# Redesigning a minibinder against a cyanobacterial excinuclease protein

The target was the excinuclease ABC C subunit domain protein from Cyanophyceae, possibly a single domain of it.

Target sequence: MASYPSFSVDQILSNPNAVNPWLLEAKPFTQKRELPSVAAIYFVLRADEILYSGSSINLRKRWNGSGHRISQLIVDRPLENEIQLTWLRCQGNQRLYLQNMEMALIRGLDPLLNKTFKRTKNK

Starting minibinder: SIELYKKEVDFLKKALKESPIENPEDYESAKEPLSELFVELYKEEEKAPPEEKEEIEKLFEELDDLMNEVDDRYLFVIEQKEKKEEEEEENQ

Predicted starting complex, target first:
Amino acid sequence: MASYPSFSVDQILSNPNAVNPWLLEAKPFTQKRELPSVAAIYFVLRADEILYSGSSINLRKRWNGSGHRISQLIVDRPLENEIQLTWLRCQGNQRLYLQNMEMALIRGLDPLLNKTFKRTKNK
Amino acid sequence: SIELYKKEVDFLKKALKESPIENPEDYESAKEPLSELFVELYKEEEKAPPEEKEEIEKLFEELDDLMNEVDDRYLFVIEQKEKKEEEEEENQ
Repeated sequence: MASYPSFSVDQILSNPNAVNPWLLEAKPFTQKRELPSVAAIYFVLRADEILYSGSSINLRKRWNGSGHRISQLIVDRPLENEIQLTWLRCQGNQRLYLQNMEMALIRGLDPLLNKTFKRTKNK
Repeated sequence: SIELYKKEVDFLKKALKESPIENPEDYESAKEPLSELFVELYKEEEKAPPEEKEEIEKLFEELDDLMNEVDDRYLFVIEQKEKKEEEEEENQ
């Protein structure tokens, strides 16, 4: 079976910079219909940049539903053929910490579009 | 009970529709009660009888949808503020 890096909740909360989004489970944006139906923290990657990070209890539903602003932005620019989606699965009771882990990764990895969200905290 | 959690989710859904999200403080204020209820529901799900777990999972989906809406609205607001600032600079 393919092996991807895994992280405990404590590892993510204490050292989010140890997570390299480019080494995680991945699909091109154009294949988002094949995303797994899992709870996950996800990353929107373009070449060497982390554009955005978010989370959902159902990754496939998030990326294939209506109103997903980052998806609309990708289509409108257009960037569809340049975007790779990667994710960290949140298994078992890791779901309890989904929001805490997302926040730690945003603060630590400083995604371009979340940086605007967290500008006052990145001082 | 599950019915109290259903009422709380419905209340937060209405509150979100009526609350502006225009700055980081609004974003945090909208997300915090959703995150707190998410934790409470997770703990309730662990001890729930099997016949209630499906209903609790539907509430998780509704909470996730609300958290997603907060994120989507905030990104849109940030984009609009940046666009408006660029237009004002060009018109000076």

Every structure and outcome here was computed by prediction, and none was measured in an assay.

## Tyrosine 42 to phenylalanine

With this substitution in the binder's second helix, the modelled interaction stayed about the same. Tyr42 had hydrogen-bonded to the backbone of target Asn93 and rested against Asn93 and Leu96. Phenylalanine kept only the Leu96 contact, and binder Glu57 lost its salt bridge to target Arg95. Apparently the hydroxyl contributed little. The starting design remained the incumbent, our best so far.

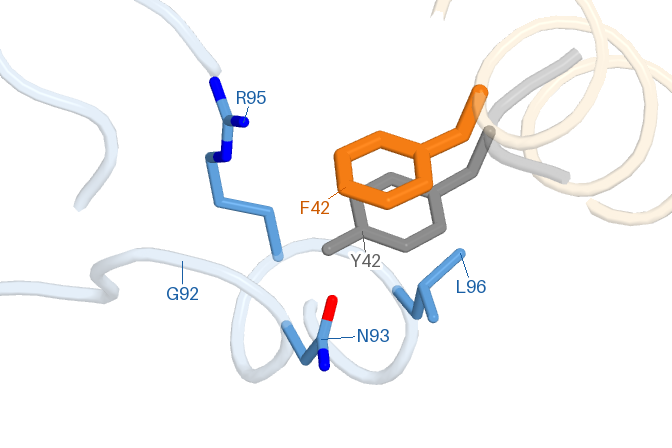
Tyrosine 42 to phenylalanine near target Asn93, Arg95 and Leu96, with the old side chain gray, the new one orange and target residues blue. Each close-up shows one of several predicted models, with close polar atoms joined by dashes; only those that persist from model to model count as bonds in the text.

## Proline 24 to methionine, tyrosine 42 to proline, glutamate 61 to leucine

Together, these weakened the modelled interaction, and we kept the incumbent. Met24 gained packing against target Thr120, as did Leu61, in the third helix, against target Ile57. Pro42 still reached target Leu96 but lost Asn93, while binder Val39 came away from Leu96. Proline can disrupt a helix, which might have outweighed the new contacts, though it was not tested alone.

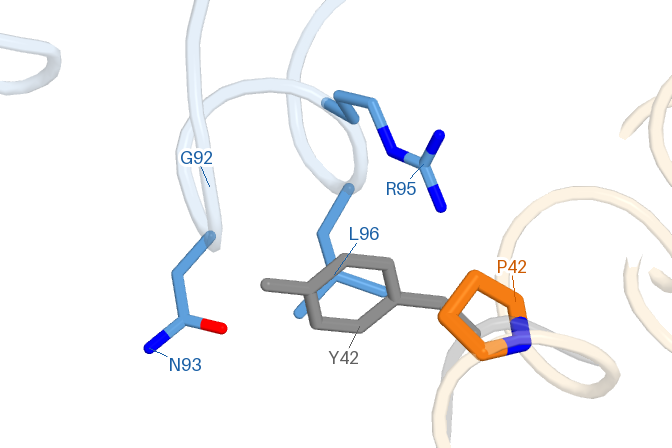
Tyrosine 42 to proline, with target Gly92, Asn93, Arg95 and Leu96.

## Methionine 67 to isoleucine

This third-helix substitution strengthened the modelled interaction and gave us a new incumbent. Yet where methionine had lain against target Gln99, isoleucine hardly reached it. The gains came elsewhere: binder Pro24 met target Phe117, and binder Tyr74 and Ile78 engaged target Lys115, while some contacts with target Ile57, Asn93 and Arg95 disappeared. Perhaps the shorter, branched side chain let the helices settle differently.

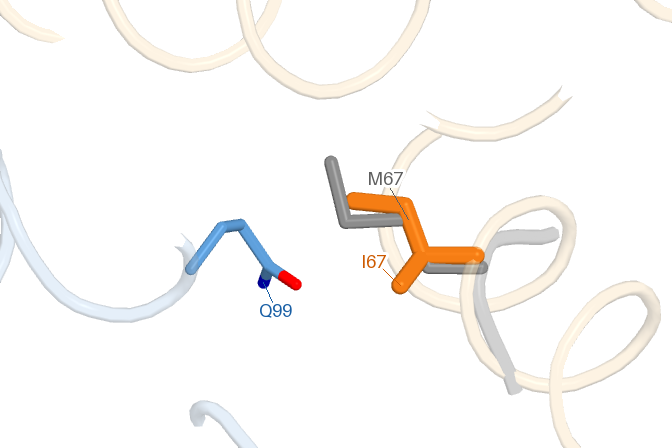
Methionine 67 to isoleucine, beside target Gln99.

## Glutamate 28 to glutamine, phenylalanine 38 to arginine, phenylalanine 60 to leucine

The modelled interaction grew stronger, and all three substitutions were carried forward. In the second helix, Gln28 gave up a salt bridge to target Arg107, and Arg38 merely grazed target Ile57, Leu98 and Gln99, where phenylalanine had sat against Ile57. Position 60, in the third helix, stayed at the fringe of Ile57. Binder Ser35 gained a hydrogen bond to target Gln99, while Tyr42 lost one to target Gly92's backbone. These contacts did not readily explain the gain.

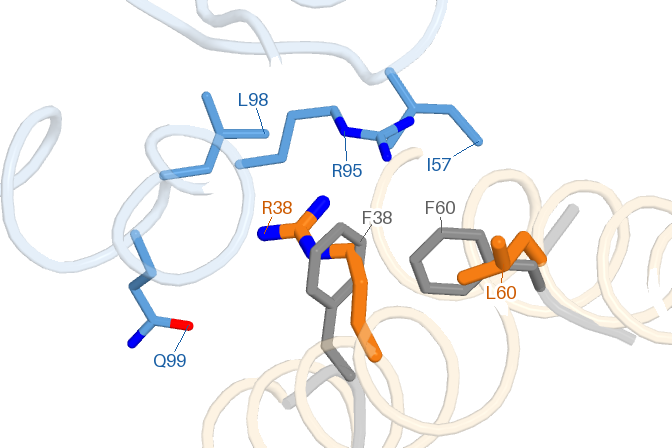
Phenylalanine 38 to arginine and phenylalanine 60 to leucine, with target Ile57, Arg95, Leu98 and Gln99.

## Tyrosine 74 to phenylalanine

Removing this hydroxyl left the modelled interaction essentially unchanged, and the incumbent stood. By now this third-helix position made no lasting target contact with either ring, so there was probably little to lose. A new salt bridge between binder Glu25 and target Arg119 brought no evident benefit.

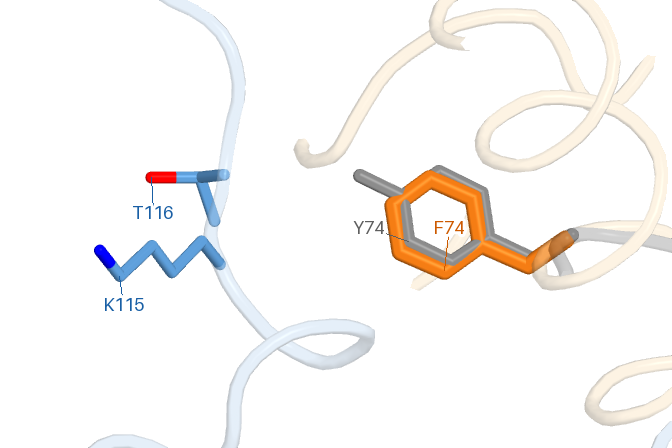
Tyrosine 74 to phenylalanine, near target Lys115 and Thr116.

## Tyrosine 42 to phenylalanine, aspartate 64 to glutamate

This pair produced a stronger modelled interaction and became the incumbent. Tyr42 had been leaning on target Arg95; phenylalanine nestled against Ile57 and Leu96 as well, a largely nonpolar patch suited to a plain ring. In the third helix, the longer Glu64 kept aspartate's contact with target Ile57 and added a hydrogen bond to its backbone.

You might be tempted to credit Glu64, since Phe42 alone had been neutral. But that was in a different background, so the credit stayed with the pair.

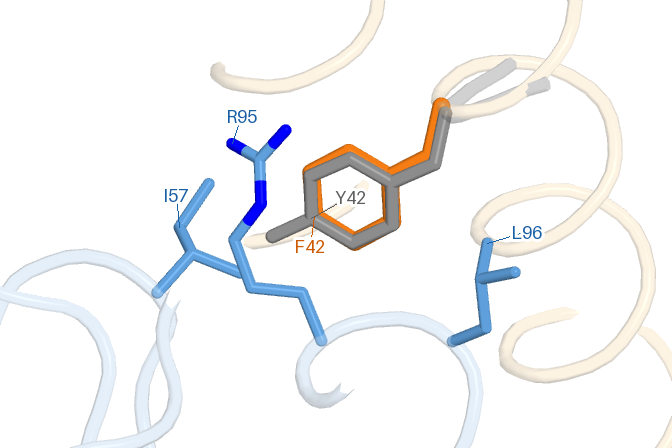
Tyrosine 42 to phenylalanine, with target Ile57, Arg95 and Leu96.

## Glutamate 25 to serine, glutamate 61 to lysine, aspartate 71 to tyrosine

Here the modelled interaction became far weaker, with no reliable placement of the binder, so the variant was dropped. Glu25 had lacked a steady partner, but binder Glu61 had formed a salt bridge with target Lys61, and the substitution may have turned attraction into repulsion. Asp71, in the third helix, had sat near the like-charged target Glu102. Tyrosine removed that charge but added bulk, another possible cost.

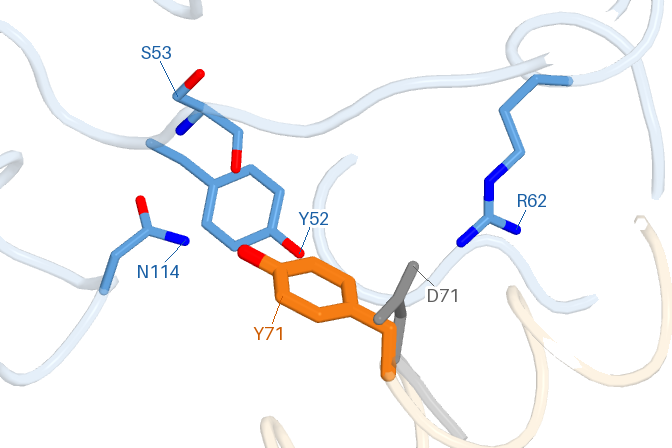
Aspartate 71 to tyrosine, overlaid on the earlier design's pose, with target Tyr52, Ser53, Arg62 and Asn114.

## Serine 35 to threonine, tyrosine 74 to tryptophan, isoleucine 78 to valine

These made no real difference to the modelled interaction and were not kept. Thr35 touched target Gln99 as serine had. In the third helix, the larger Trp74 reached target Phe117, and Val78 traded target Lys115 for Leu113. Binder Arg38 lost target Leu98. The loop around Lys115 seemed to tolerate different packing arrangements.

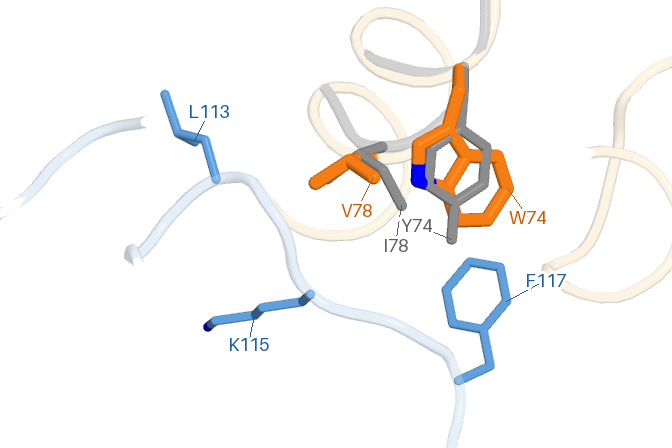
Isoleucine 78 to valine and tyrosine 74 to tryptophan, with target Leu113, Lys115 and Phe117.

## Lysine 31 to phenylalanine, phenylalanine 42 to leucine, aspartate 71 to histidine

The modelled interaction weakened sharply, leaving the incumbent in place. Lys31, in the second helix, had lain against target Gln99 and formed a salt bridge with Glu102; phenylalanine kept only the packing. Leu42 retained its predecessor's partners, and His71 only brushed target Arg62 and Phe117. Other contacts came and went, including a new salt bridge from binder Glu45 to target Arg95. Losing the lysine's charge was a plausible cause, though not an isolated one.

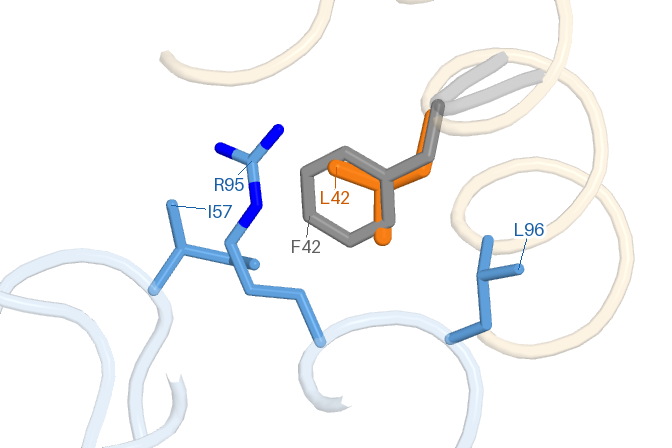
Phenylalanine 42 to leucine, with target Ile57, Arg95 and Leu96.

## Proline 24 to alanine, glutamate 79 to asparagine, glutamate 82 to asparagine

The modelled interaction held about level, and the incumbent stayed. Ala24 let go of target Phe117, while Asn82, late in the third helix, touched that residue and hydrogen-bonded to its backbone. Asn79 exchanged a salt bridge with target Arg69 for a hydrogen bond to Leu73's backbone. The binder also shifted, loosening Asp72 and Leu75 from target Arg69. Gains and losses may simply have cancelled.

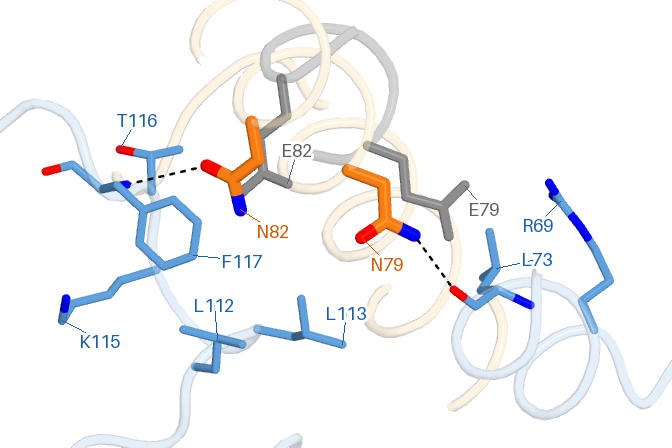
Glutamate 82 to asparagine and glutamate 79 to asparagine, with target Arg69, Leu73, Lys115 and Phe117.

## Asparagine 68 to histidine, isoleucine 78 to methionine

This third-helix pair left the modelled interaction much as it was and was set aside. Binder His68 still rested on target Arg62, but its hydrogen bond moved from Arg62 to Ser56. Met78 contacted target Thr116 instead of Lys115. These looked like roughly even trades.

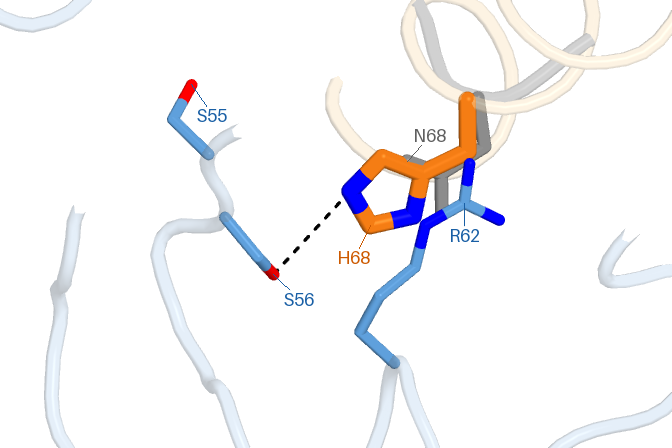
Asparagine 68 to histidine, with target Ser55, Ser56 and Arg62.

## Lysine 31 to serine

This substitution alone made the modelled interaction far weaker, with no dependable docking, and we discarded it. Lysine had offered a long chain against target Gln99 and a positive tip for Glu102. Serine had neither the reach nor the charge. Since phenylalanine had preserved the packing in a variant that also fared badly, the charge seemed likely to matter.

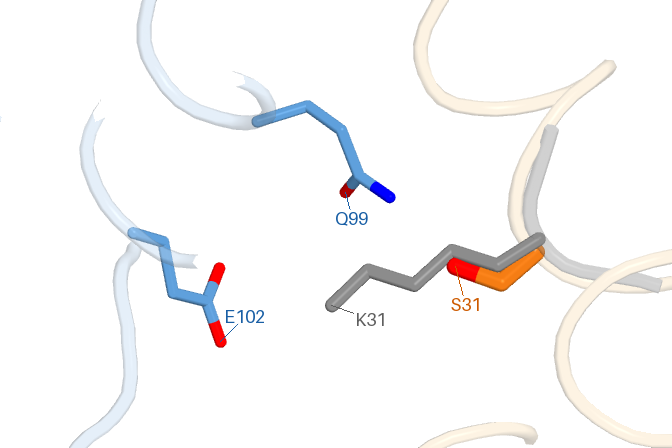
Lysine 31 to serine, overlaid on the earlier design's pose, with target Gln99 and Glu102.

## Lysine 31 to glutamate, glutamate 45 to tyrosine, aspartate 72 to serine

Again the modelled interaction was much weaker and the binder's position uncertain, so the incumbent stood. Glu31 put a negative charge where lysine had paired with target Glu102. Asp72, in the third helix, had formed a salt bridge with target Arg62, contacted His68 and Arg69, and hydrogen-bonded to Arg69's backbone; serine could not supply that salt bridge. Glu45 had only skimmed target Arg95. The change at 31 might have been enough by itself.

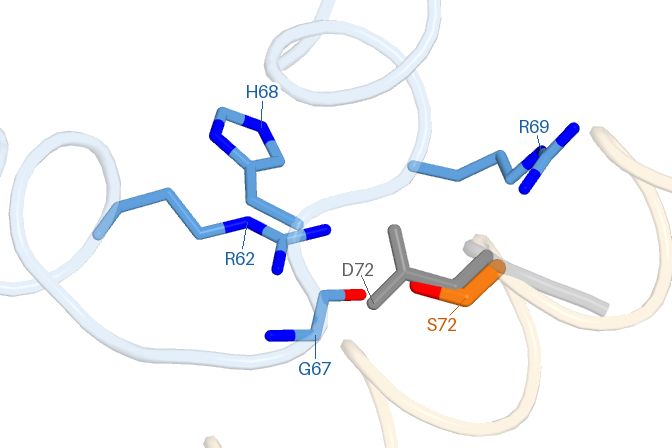
Aspartate 72 to serine, overlaid on the earlier design's pose, with target Arg62, Gly67, His68 and Arg69.

## Glutamate 25 to glutamine, arginine 38 to phenylalanine, phenylalanine 76 to alanine

A large weakening of the modelled interaction ruled this variant out. Position 25 still had no steady partner. In the incumbent, Arg38 lay against target Ile57 and Leu98, whereas phenylalanine reached only Ile57. Ala76, in the third helix, still touched target Arg69, though without a ring to cover it. Lost packing at either site could have contributed, but such modest contact changes hardly explained the size of the drop.

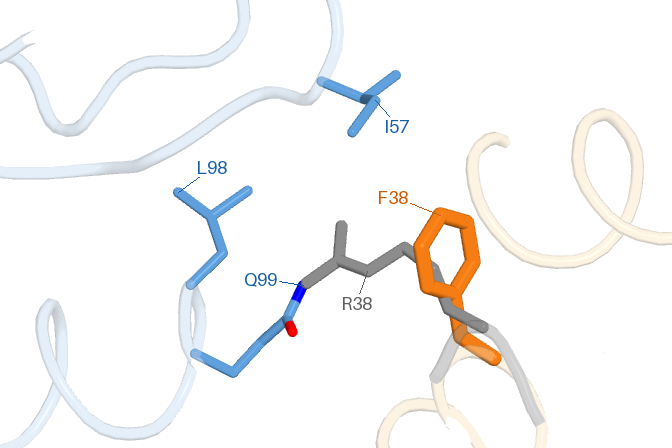
Arginine 38 to phenylalanine, with target Ile57, Leu98 and Gln99.

## Arginine 38 to glutamine, leucine 60 to arginine, aspartate 72 to leucine

The modelled interaction came out far weaker, with no convincing bound arrangement, and none of these was kept. Gln38 shortened a side chain that had spanned target Ile57 and Leu98, and Arg60 introduced a charge near Ile57. Leu72 replaced the acid paired with target Arg62 with a hydrocarbon. That seemed a poor match for such a basic patch, but the three effects could not be separated.

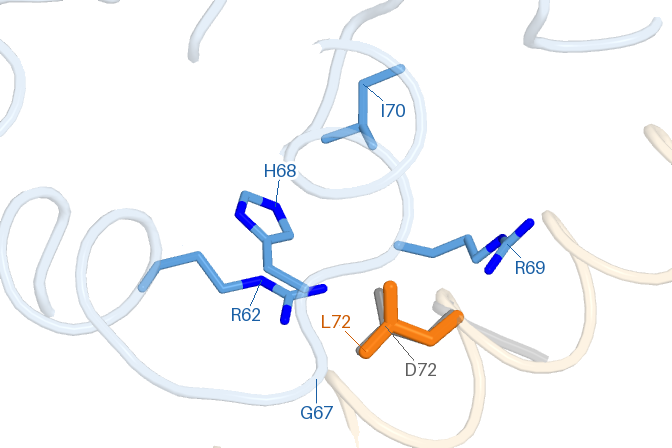
Aspartate 72 to leucine, overlaid on the earlier design's pose, with target Arg62, His68, Arg69 and Ile70.

## Glutamate 25 to aspartate, phenylalanine 76 to leucine

With these, the modelled interaction scarcely moved, and we retained the incumbent. Neither acid at 25 held a target contact, and Leu76 rested on target Arg69 as phenylalanine had. Binder Pro24 lost target Phe117 at no apparent cost. A sizeable nonpolar side chain seemed sufficient at 76, aromatic or not.

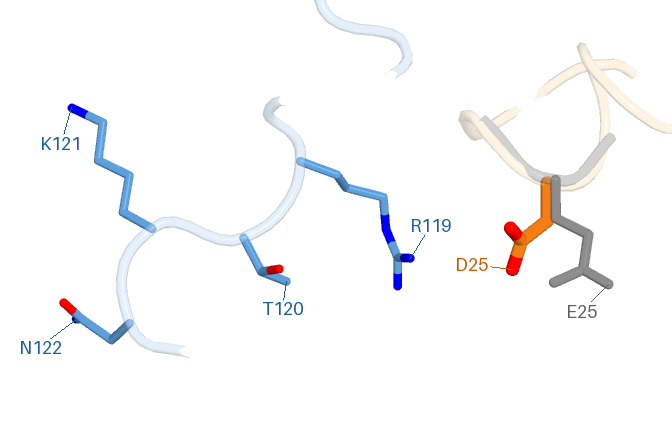
Glutamate 25 to aspartate, near target Arg119, Thr120, Lys121 and Asn122.

## What this target wants from a binder

The best design carried Gln28, Arg38, Phe42, Leu60, Glu64 and Ile67. Its modelled interaction was far stronger than the starting design's, and its interface was predicted with confidence.

Final minibinder: SIELYKKEVDFLKKALKESPIENPEDYQSAKEPLSELRVELFKEEEKAPPEEKEEIEKLLEELEDLINEVDDRYLFVIEQKEKKEEEEEENQ

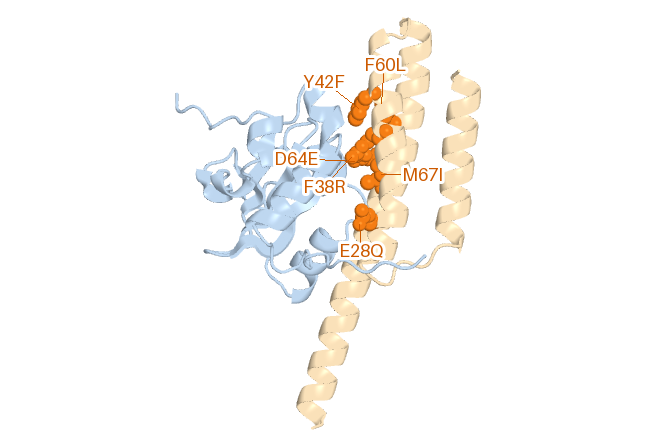
The final complex, with the target pale blue, the binder pale orange and side chains that differ from the start as orange spheres.

So what did the predictions favor? On the binder's second helix, the clearest preference was a long, positive side chain at 31, facing target Glu102. Arg38 and Phe42 covered the patch around target Ile57, Leu96 and Leu98, although neither was shown to help alone.

On the third helix, the predictions favored isoleucine over methionine at 67, and glutamate at 64, alongside Phe42, reaching the backbone of target Ile57. Acids at 61 and 72 paired with target Lys61 and Arg62, and Leu75, never varied, sat against target Tyr52, Arg69 and Ile70. Positions 74, 78 and 79 tolerated the alternatives tried, and 76 accepted leucine.

Above all, the predictions argued against removing Lys31. More tentatively, because these substitutions came in groups, they argued against proline at 42, replacing Arg38, or losing the acids at 61, 71 and 72, even though Asp71 sat beside a like charge.